Student: The target is a Bacteroidota toxin, or possibly one domain of it: MTKDIVQSFLDDFKVKMMILDIVFLNNRVKNAQTLALLEIPVSKQKQIIEELAIENYSEGPIEDTNFVGSPLWVFGKSIKGHELYIKISMGLPNRSTICISFHIAEFPINYPLK

The starting design is a 93-residue minibinder: NDEEEERRRRKVAEIAKLLAKFLKVFFKIFKREIKKYRKAAKKGGGGGEGFLSYLIKIFSKMLLKFLRFMILYLNNQDEEEEYIEEEYEEEEQ

This is the structural model for those sequences.
């Protein structure tokens, strides 16, 4: 995976997120537990996504069987001393971007572009 | 009428806000690309096309994406069901 490909994804994702917004699946147990433990409001979640860079890239694109045509991209980022596992997708063309995973990682995250 | 005119004014203001946000994102990318160009020029890796032409390509691509998403945004405000949080199942890493 090259730096240019990941950077292009991040640029496109952030433009779409700015206009069509982002949905956080915070009903998922691990996500909810992380937000409660670290006391992260939703406004901070969006800010954290906006700050993602290629150094945070871990894995992707991964084929998403739940949302046809919108691959999953995995990032990691240290927040308040905890390494967070972050998984995002461009979503469908006429819908918002999606943050599927936003929780403390259970295993160390690899950063191939760091 | 007055309600329709007020609604139109709100939409214009919202579009202006989104345009300002787009420009903010574009300028961050622009600064990043200038930094890359300066680093590449030091190594003698200058490109086959002018740097200005390259920046115009980036701006054009981003502007087209912004306009496309803006059209989708305006079309979806009246009929969009926002949270399709249908049972997304995903195994952890």
């Amino acid at each position: 995976m090259t730096k240019d490909i990941v950077q292009s994804f991040l640029d496109d994702f952030k433009v779409k997120m700015m206009i069509l917004d982002i949905v956080f699946l915070n009903n998922r147990v691990k996500n909810a537990q992380t937000l409660a433990l670290l006391e992260i409001p939703v406004s901070k979640q969006k800010q954290i996504i906006e700050e993602l860079a290629i150094e945070n890239y871990s894995e992707g694109p991964i084929e998403d069987t739940n949302f046809v045509g919108s691959p999953l991209w995995v990032f990691g980022k240290s927040i308040k001393g905890h390494e967070l596992y972050i998984k995002i997708s461009m979503g469908l063309p006429n819908r918002s971007t999606i943050c599927i995973s936003f929780h403390i990682a259970e295993f160390p995250i690899n950063y191939p572009l760091k | 009428n007055d309600e329709e005119e007020e609604r139109r004014r709100r939409k214009v203001a919202e579009i202006a806000k989104l345009l300002a946000k787009f420009l903010k994102v574009f300028f961050k990318i622009f600064k990043r690309e200038i930094k890359k160009y300066r680093k590449a020029a030091k190594k003698g890796g200058g490109g086959g096309e002018g740097f200005l032409s390259y920046l115009i390509k980036i701006f054009s691509k981003m502007l087209l994406k912004f306009l496309r998403f803006m059209i989708l945004y305006l079309n979806n405000q009246d009929e969009e069901e926002e949270y399709i949080e249908e049972e997304y199942e995903e195994e952890e890493q």

Where do they meet?

Tutor: The binder's first two helices lie against a helical stretch of the target, where charged D11 and D12 border hydrophobic V15, M18, I19 and L20. Its third helix and tail reach the target's strands and loops, around L25, R28, F67, R95 and I100. All structures and binding changes here come from a model's assessment of each variant's interface, so they are computed, not measured. We compare each step with the reference, the best design so far.

Student: The first step changes the binder's F to Y at position 69 and E to Q at position 81. What happens?

Tutor: The pair is predicted to stabilize the complex and becomes the reference. In helix 2, Y69 keeps phenylalanine's contacts with the target's V15, K16 and I19 and adds L20. In helix 3, Q81 grazes target R95, while binder Y83 gains contact with target L92. Wider hydrophobic coverage may help, but the two substitutions share the credit.

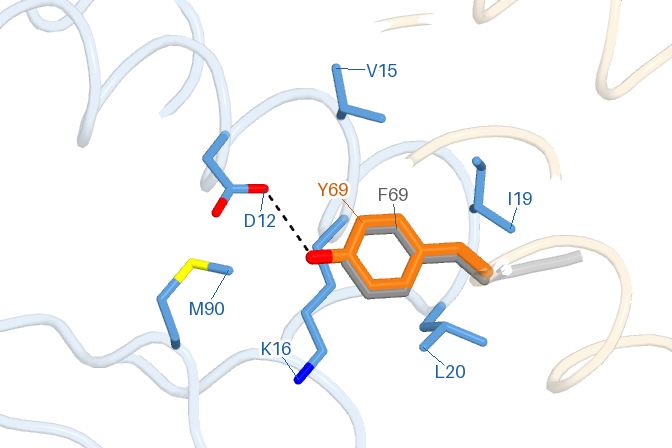
F to Y at position 69 near target V15, K16, I19 and L20, with the old side chain gray, the new one orange and target residues blue. In every panel, a dashed line is a polar contact in that particular model; the discussion ignores those that don't recur across predictions.

Student: What about F to M at position 66, Y to F at 73 and Q to N at 81?

Tutor: Predicted stability is essentially unchanged, so the reference stays. In helix 2, M66 still covers the target's I19, and F73 brushes I19 and L20 as tyrosine does. N81 trades a faint contact with target R95 for one with S96. Similar side chains seem to do similar jobs.

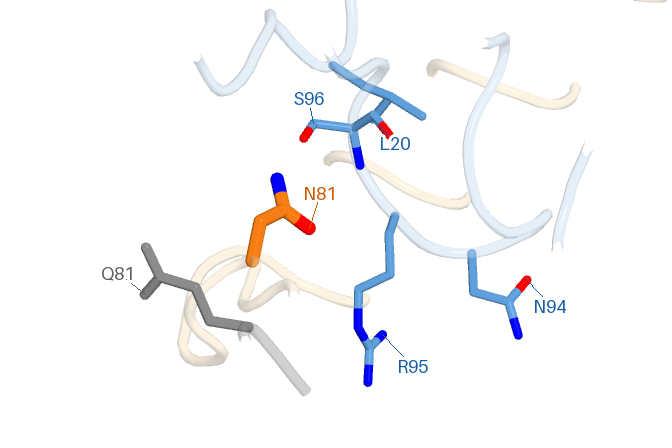
Q to N at position 81 near target R95 and S96, with the old binder overlaid on the new pose.

Student: And R to Y at position 32 with E to N at 80?

Tutor: That is predicted to destabilize the complex severely, and we keep the reference. R32, in helix 1, rests against the target's Q7 and forms a salt bridge with D11, which tyrosine cannot make. E80 has no lasting contact to lose. I suspect the missing bridge, though the variant cannot be placed reliably.

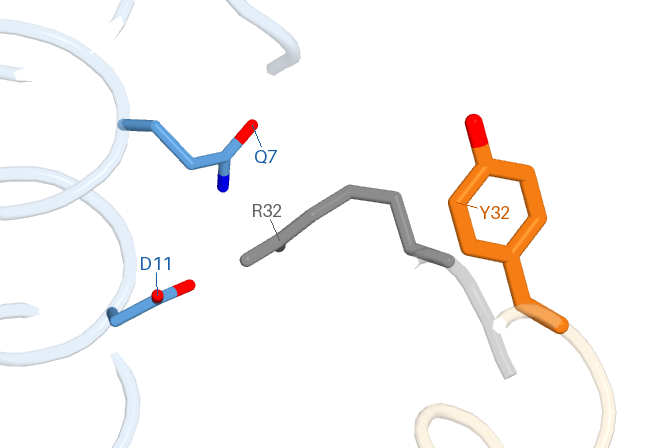
R to Y at position 32, with target Q7 and D11.

Student: Suppose we take R to K at position 32 and R to I at 68?

Tutor: A large destabilization is predicted, so neither is kept. The pose is again uncertain. Lysine preserves the charge but lacks arginine's reach and forked hydrogen-bonding tip, which may matter at the target's D11. R68 only skims target P93, yet its replacement could also contribute.

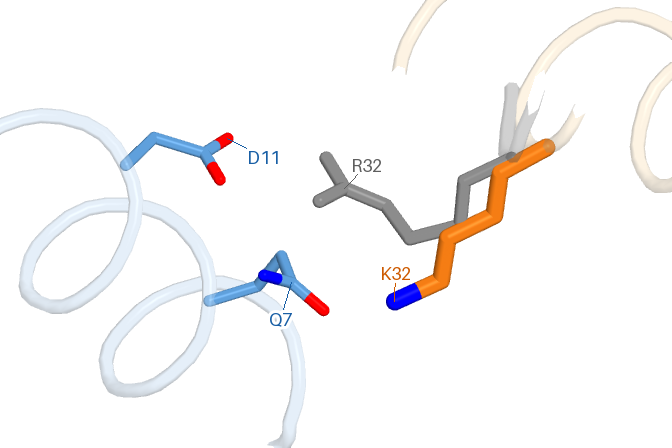
R to K at position 32 near target Q7 and D11, with the variant overlaid on the earlier pose.

Student: How do L to K at position 18 and V to F at 25 fare?

Tutor: They are predicted to stabilize the complex greatly, giving a new reference. Both sit in helix 1. Valine reaches only the target's M18, whereas F25 spreads across D11, K14, V15 and M18. K18 turns leucine's glancing contact with target I19 into closer packing and a backbone hydrogen bond, and binder M70 also meets I19. The larger ring and the polar anchor could each help.

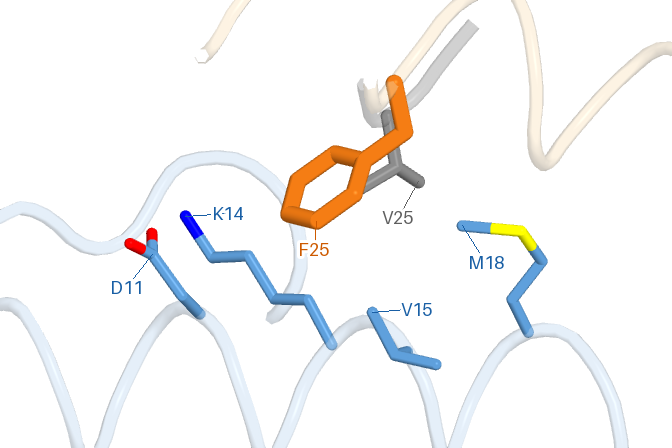
V to F at position 25, with target D11, K14, V15 and M18.

Student: What follows from K to R at position 61 and E to F at 91?

Tutor: The complex is predicted to be about as stable, and the reference holds. R61, in helix 2, gains a salt bridge with the target's D12. In the tail, F91 leaves the edge of target R28 and K30 for D64, L72 and I100. However, binder Y83 loses target L92 and R95, so gains and losses may cancel.

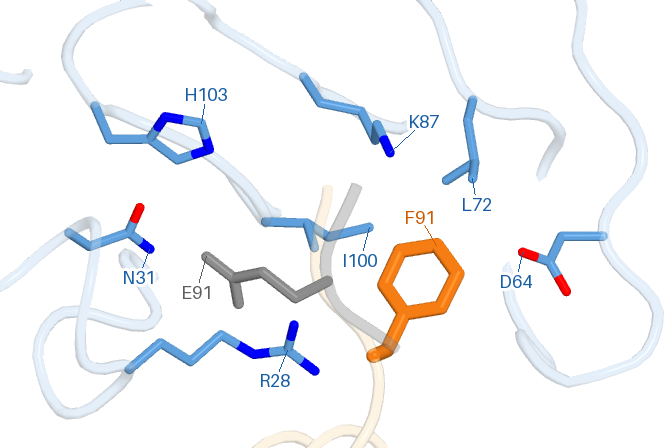
E to F at position 91, with target residues including R28, D64, L72 and I100.

Student: Take R to A at position 32 and Y to H at 88.

Tutor: Together they are predicted to destabilize the complex sharply, and both are dropped. Alanine reaches neither Q7 nor D11 on the target. In the tail, Y88 lies against target L25, N66, F67 and I100; the smaller, more polar histidine keeps only I100 and shifts toward D64 and L72. Binder E90 gains a salt bridge with target R28, apparently too little to compensate.

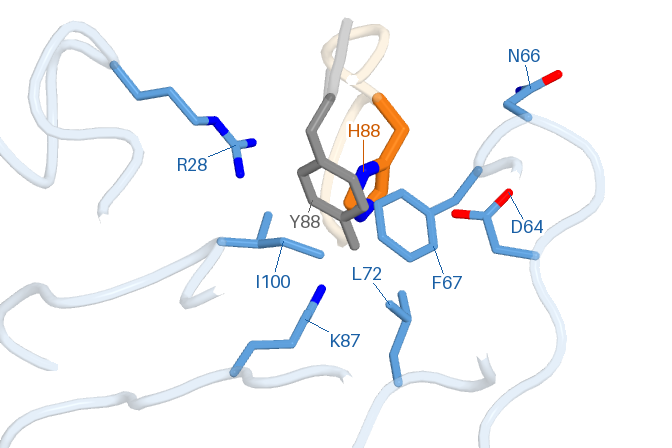
Y to H at position 88 near target D64, F67 and I100, with the old binder overlaid on the new pose.

Student: What of E to S at position 80 and E to I at 91?

Tutor: No real change in stability is predicted, so the reference remains. Position 80 stays clear of the target, I91 gives up faint contacts with target R28 and K30, and binder E85 leaves target L25. Neither replaced glutamate seems to contribute much.

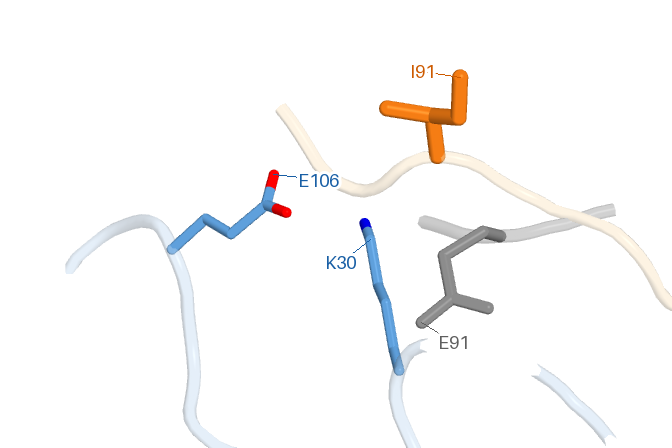
E to I at position 91 near target K30 and E106, with the old binder overlaid on the new pose.

Student: Now M to T at position 70, E to D at 80 and I to Y at 84?

Tutor: This set is predicted to stabilize the complex, and all three enter the reference. Two idle positions in helix 3 become engaged. D80 forms a salt bridge with the target's R95 and a hydrogen bond to the S96 backbone. Y84 nestles among target V23, F67, R95 and I98, hydrogen bonding to the backbone of L92 and S96. Binder Q81 now bonds to the backbone of target F24. These gains plausibly outweigh T70's looser hold on target I19 and some contacts lost by binder K21 and Y83.

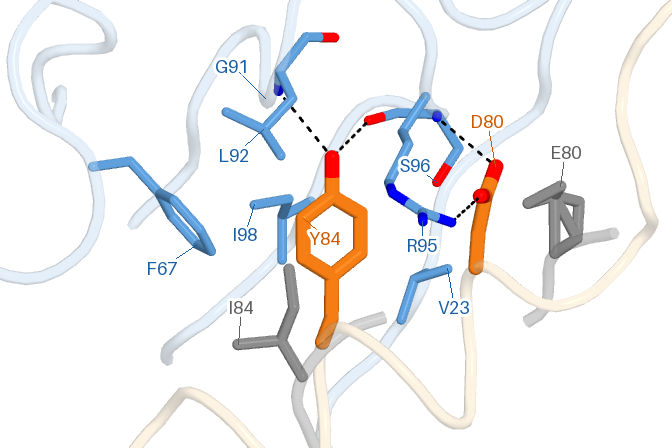
I to Y at position 84 and E to D at 80, with target V23, F67, L92, R95, S96 and I98.

Student: And D to W at position 80 with Q to M at 93?

Tutor: The prediction is a less stable complex, so we pass on both. W80 touches the target's L20, R95 and S96 but lacks aspartate's salt bridge and hydrogen bond. At the tail's tip, M93 loses only light contacts with target Y85, E106 and F107. Bulk at 80 seems a poor exchange for those polar bonds.

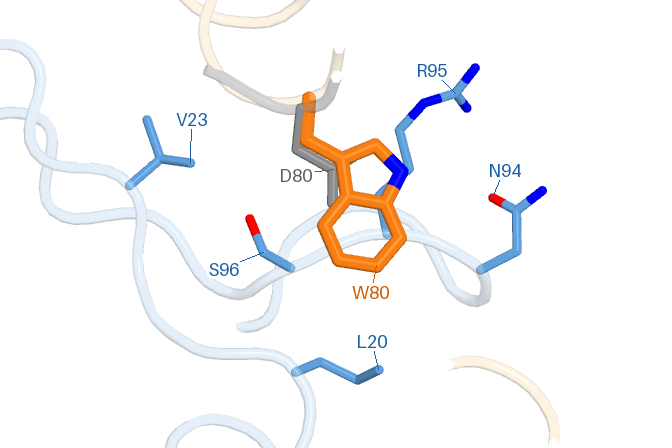
D to W at position 80, with target L20, R95 and S96.

Student: How about F to M at position 25, R to Q at 32 and E to M at 92?

Tutor: These are predicted to destabilize the complex, leaving the reference in place. M25 keeps the target's K14, V15 and M18 but misses D11. Neutral Q32 lets go of both Q7 and D11, and M92 leaves target K30. Weaker coverage of D11 is a plausible cause, though the losses cannot be separated.

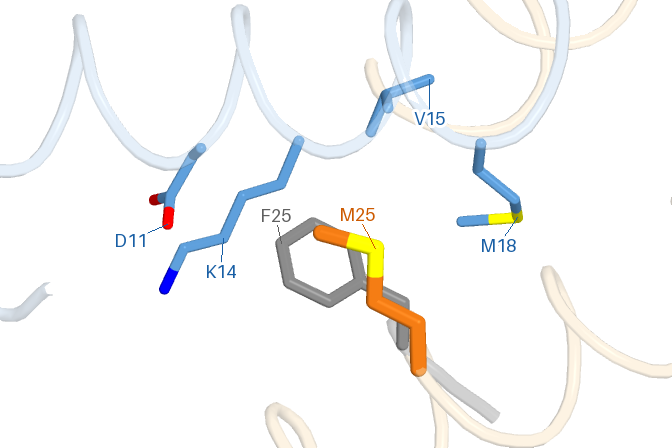
F to M at position 25, with target D11, K14, V15 and M18.

Student: Consider Q to F at position 81, Y to Q at 83 and E to N at 89.

Tutor: Predicted stability falls, and none is carried forward. F81 still touches the target's V23 but cannot hydrogen bond to F24. Q83 bonds to target R95 while surrendering the ring's packing against F67 and L92. N89 loses a backbone hydrogen bond with target R28. The ring and the amide probably suit their previous places better.

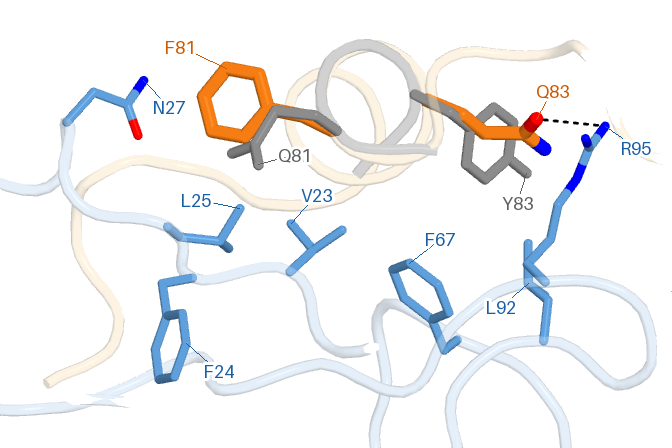
Y to Q at position 83 and Q to F at 81, with target V23, F24, F67, L92 and R95.

Student: What do K to R at position 61 and M to L at 62 do?

Tutor: They leave predicted stability about level, and the reference stands. L62 sits against the target's D11 and V15, where methionine only brushes V15. R61 gains a salt bridge with target D12, but binder K65 loses its own, so the bridge may simply change hands.

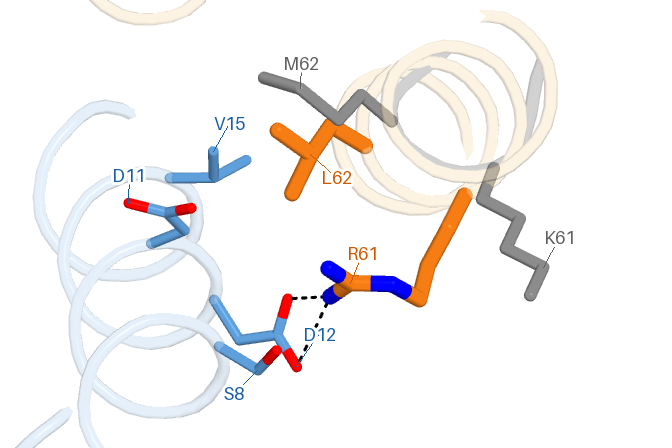
M to L at position 62 and K to R at 61, with target D11, D12 and V15.

Student: Then Y to Q at position 69, Y to M at 88 and Q to I at 93?

Tutor: The trio is predicted to destabilize the complex heavily and is set aside. Q69 loses the target's V15 and L20. M88 retains target L25, F67 and I100 but loses N66, I98 and the hydrogen bond to D64, while I93 sheds only faint contacts. Flexible chains probably cover these patches less well than the tyrosine rings.

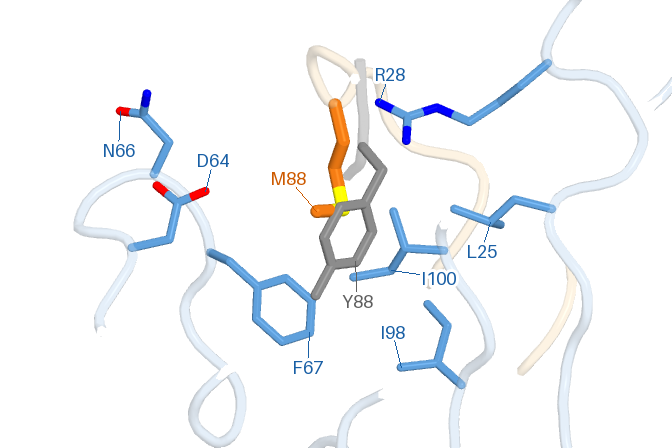
Y to M at position 88, with target L25, D64, N66, F67, I98 and I100.

Student: What about E to Y at position 87 and E to K at 89?

Tutor: The predicted effect is neutral, so the reference is unchanged. Y87, ending helix 3, keeps the target's F67 and adds a hydrogen bond to the N66 backbone. K89 loses target R28, and binder Y83 slips off F67. This looks like an even trade.

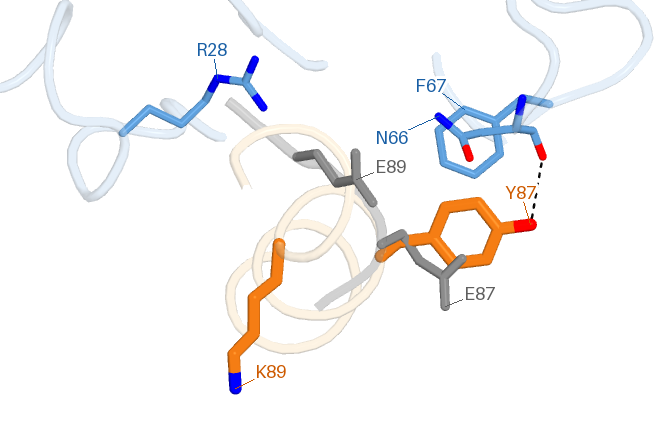
E to Y at position 87 and E to K at 89, with target R28, N66 and F67.

Student: And R to P at position 32 with Y to N at 69?

Tutor: A far less stable complex is predicted, and we retain the reference. With no trustworthy pose, I can only infer why. Proline cannot pair with the target's D11 and may distort helix 1, while asparagine is small and polar for the patch at target V15, I19 and L20.

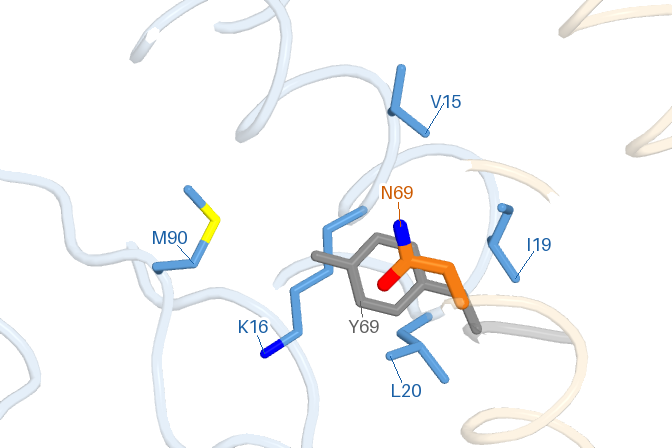
Y to N at position 69, with target V15, K16, I19 and L20.

Student: How does R to N at position 32 do with F to L at 66?

Tutor: It is predicted to destabilize the complex, so the reference stays. L66 still covers the target's I19, but N32 loses Q7 and D11. Every variant lacking R32 fares worse, which points to the arginine, although it never changes alone.

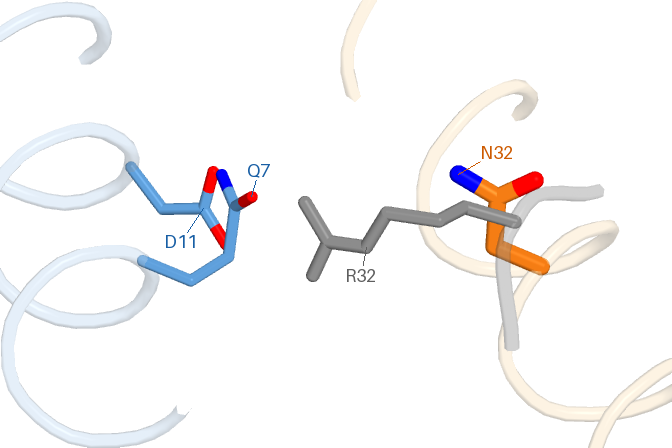
R to N at position 32, with target Q7 and D11.

Student: What happens with E to L at position 89 and E to Q at 90?

Tutor: Stability is predicted to stay much the same, and neither is adopted. Hydrogen bonds with the target's R28 and V29 disappear, leaving L89 skimming N27. Binder E91 gains a bond to target N66 but nears the like-charged D64. The contacts do not clearly explain why so little changes.

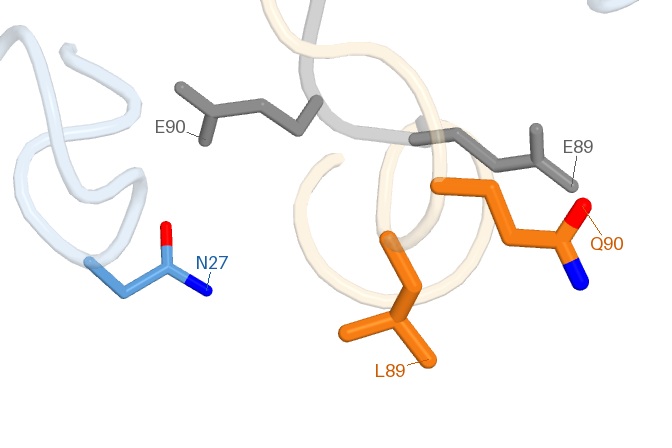
E to Q at position 90 and E to L at 89 near target N27, with the old binder overlaid on the new pose.

Student: Which design comes out best overall?

Tutor: The one from step nine, carrying K18, F25, Y69, T70, D80, Q81 and Y84. It is predicted to form a far more stable complex than the starting design, with a confidently modelled interface. Its sequence is: NDEEEERRRRKVAEIAKKLAKFLKFFFKIFKREIKKYRKAAKKGGGGGEGFLSYLIKIFSKMLLKFLRYTILYLNNQDEDQEYYEEEYEEEEQ

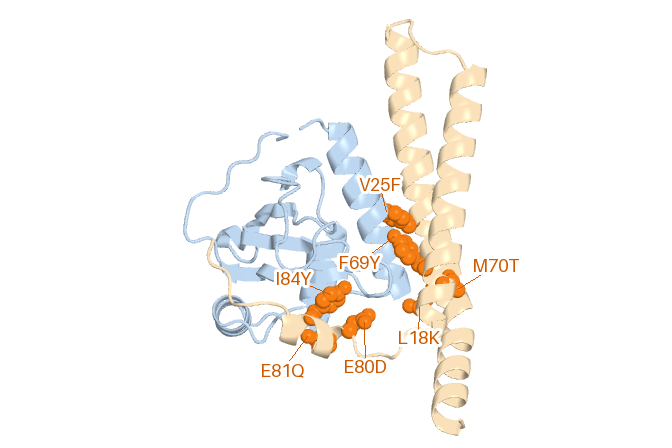
The final complex, with the target pale blue, the binder pale orange and side chains that differ from the start as orange spheres.

Student: So what does this target want from a binder?

Tutor: Along the target's helix, the predictions favor arginine at binder position 32 to pair with D11, aromatic rings at 25 and 69 over the patch around V15, and lysine at 18 reaching the backbone at I19. Position 66 appears to accept another hydrophobic side chain.

On the target's strands and loops, they favor binder tyrosines at 83, 84 and 88 around F67, with 84 and 88 also making hydrogen bonds. Aspartate at 80 suits target R95, and glutamine at 81 suits the F24 backbone.

They disfavor replacing R32, even with lysine, exchanging those rings for smaller or flexible chains, and putting bulky aromatics at 80 or 81. Changes at binder 61 and 89 to 91 bring little by themselves being new contacts, as far as these combinations show. Because the substitutions always come in groups, each preference remains an inference from the predictions.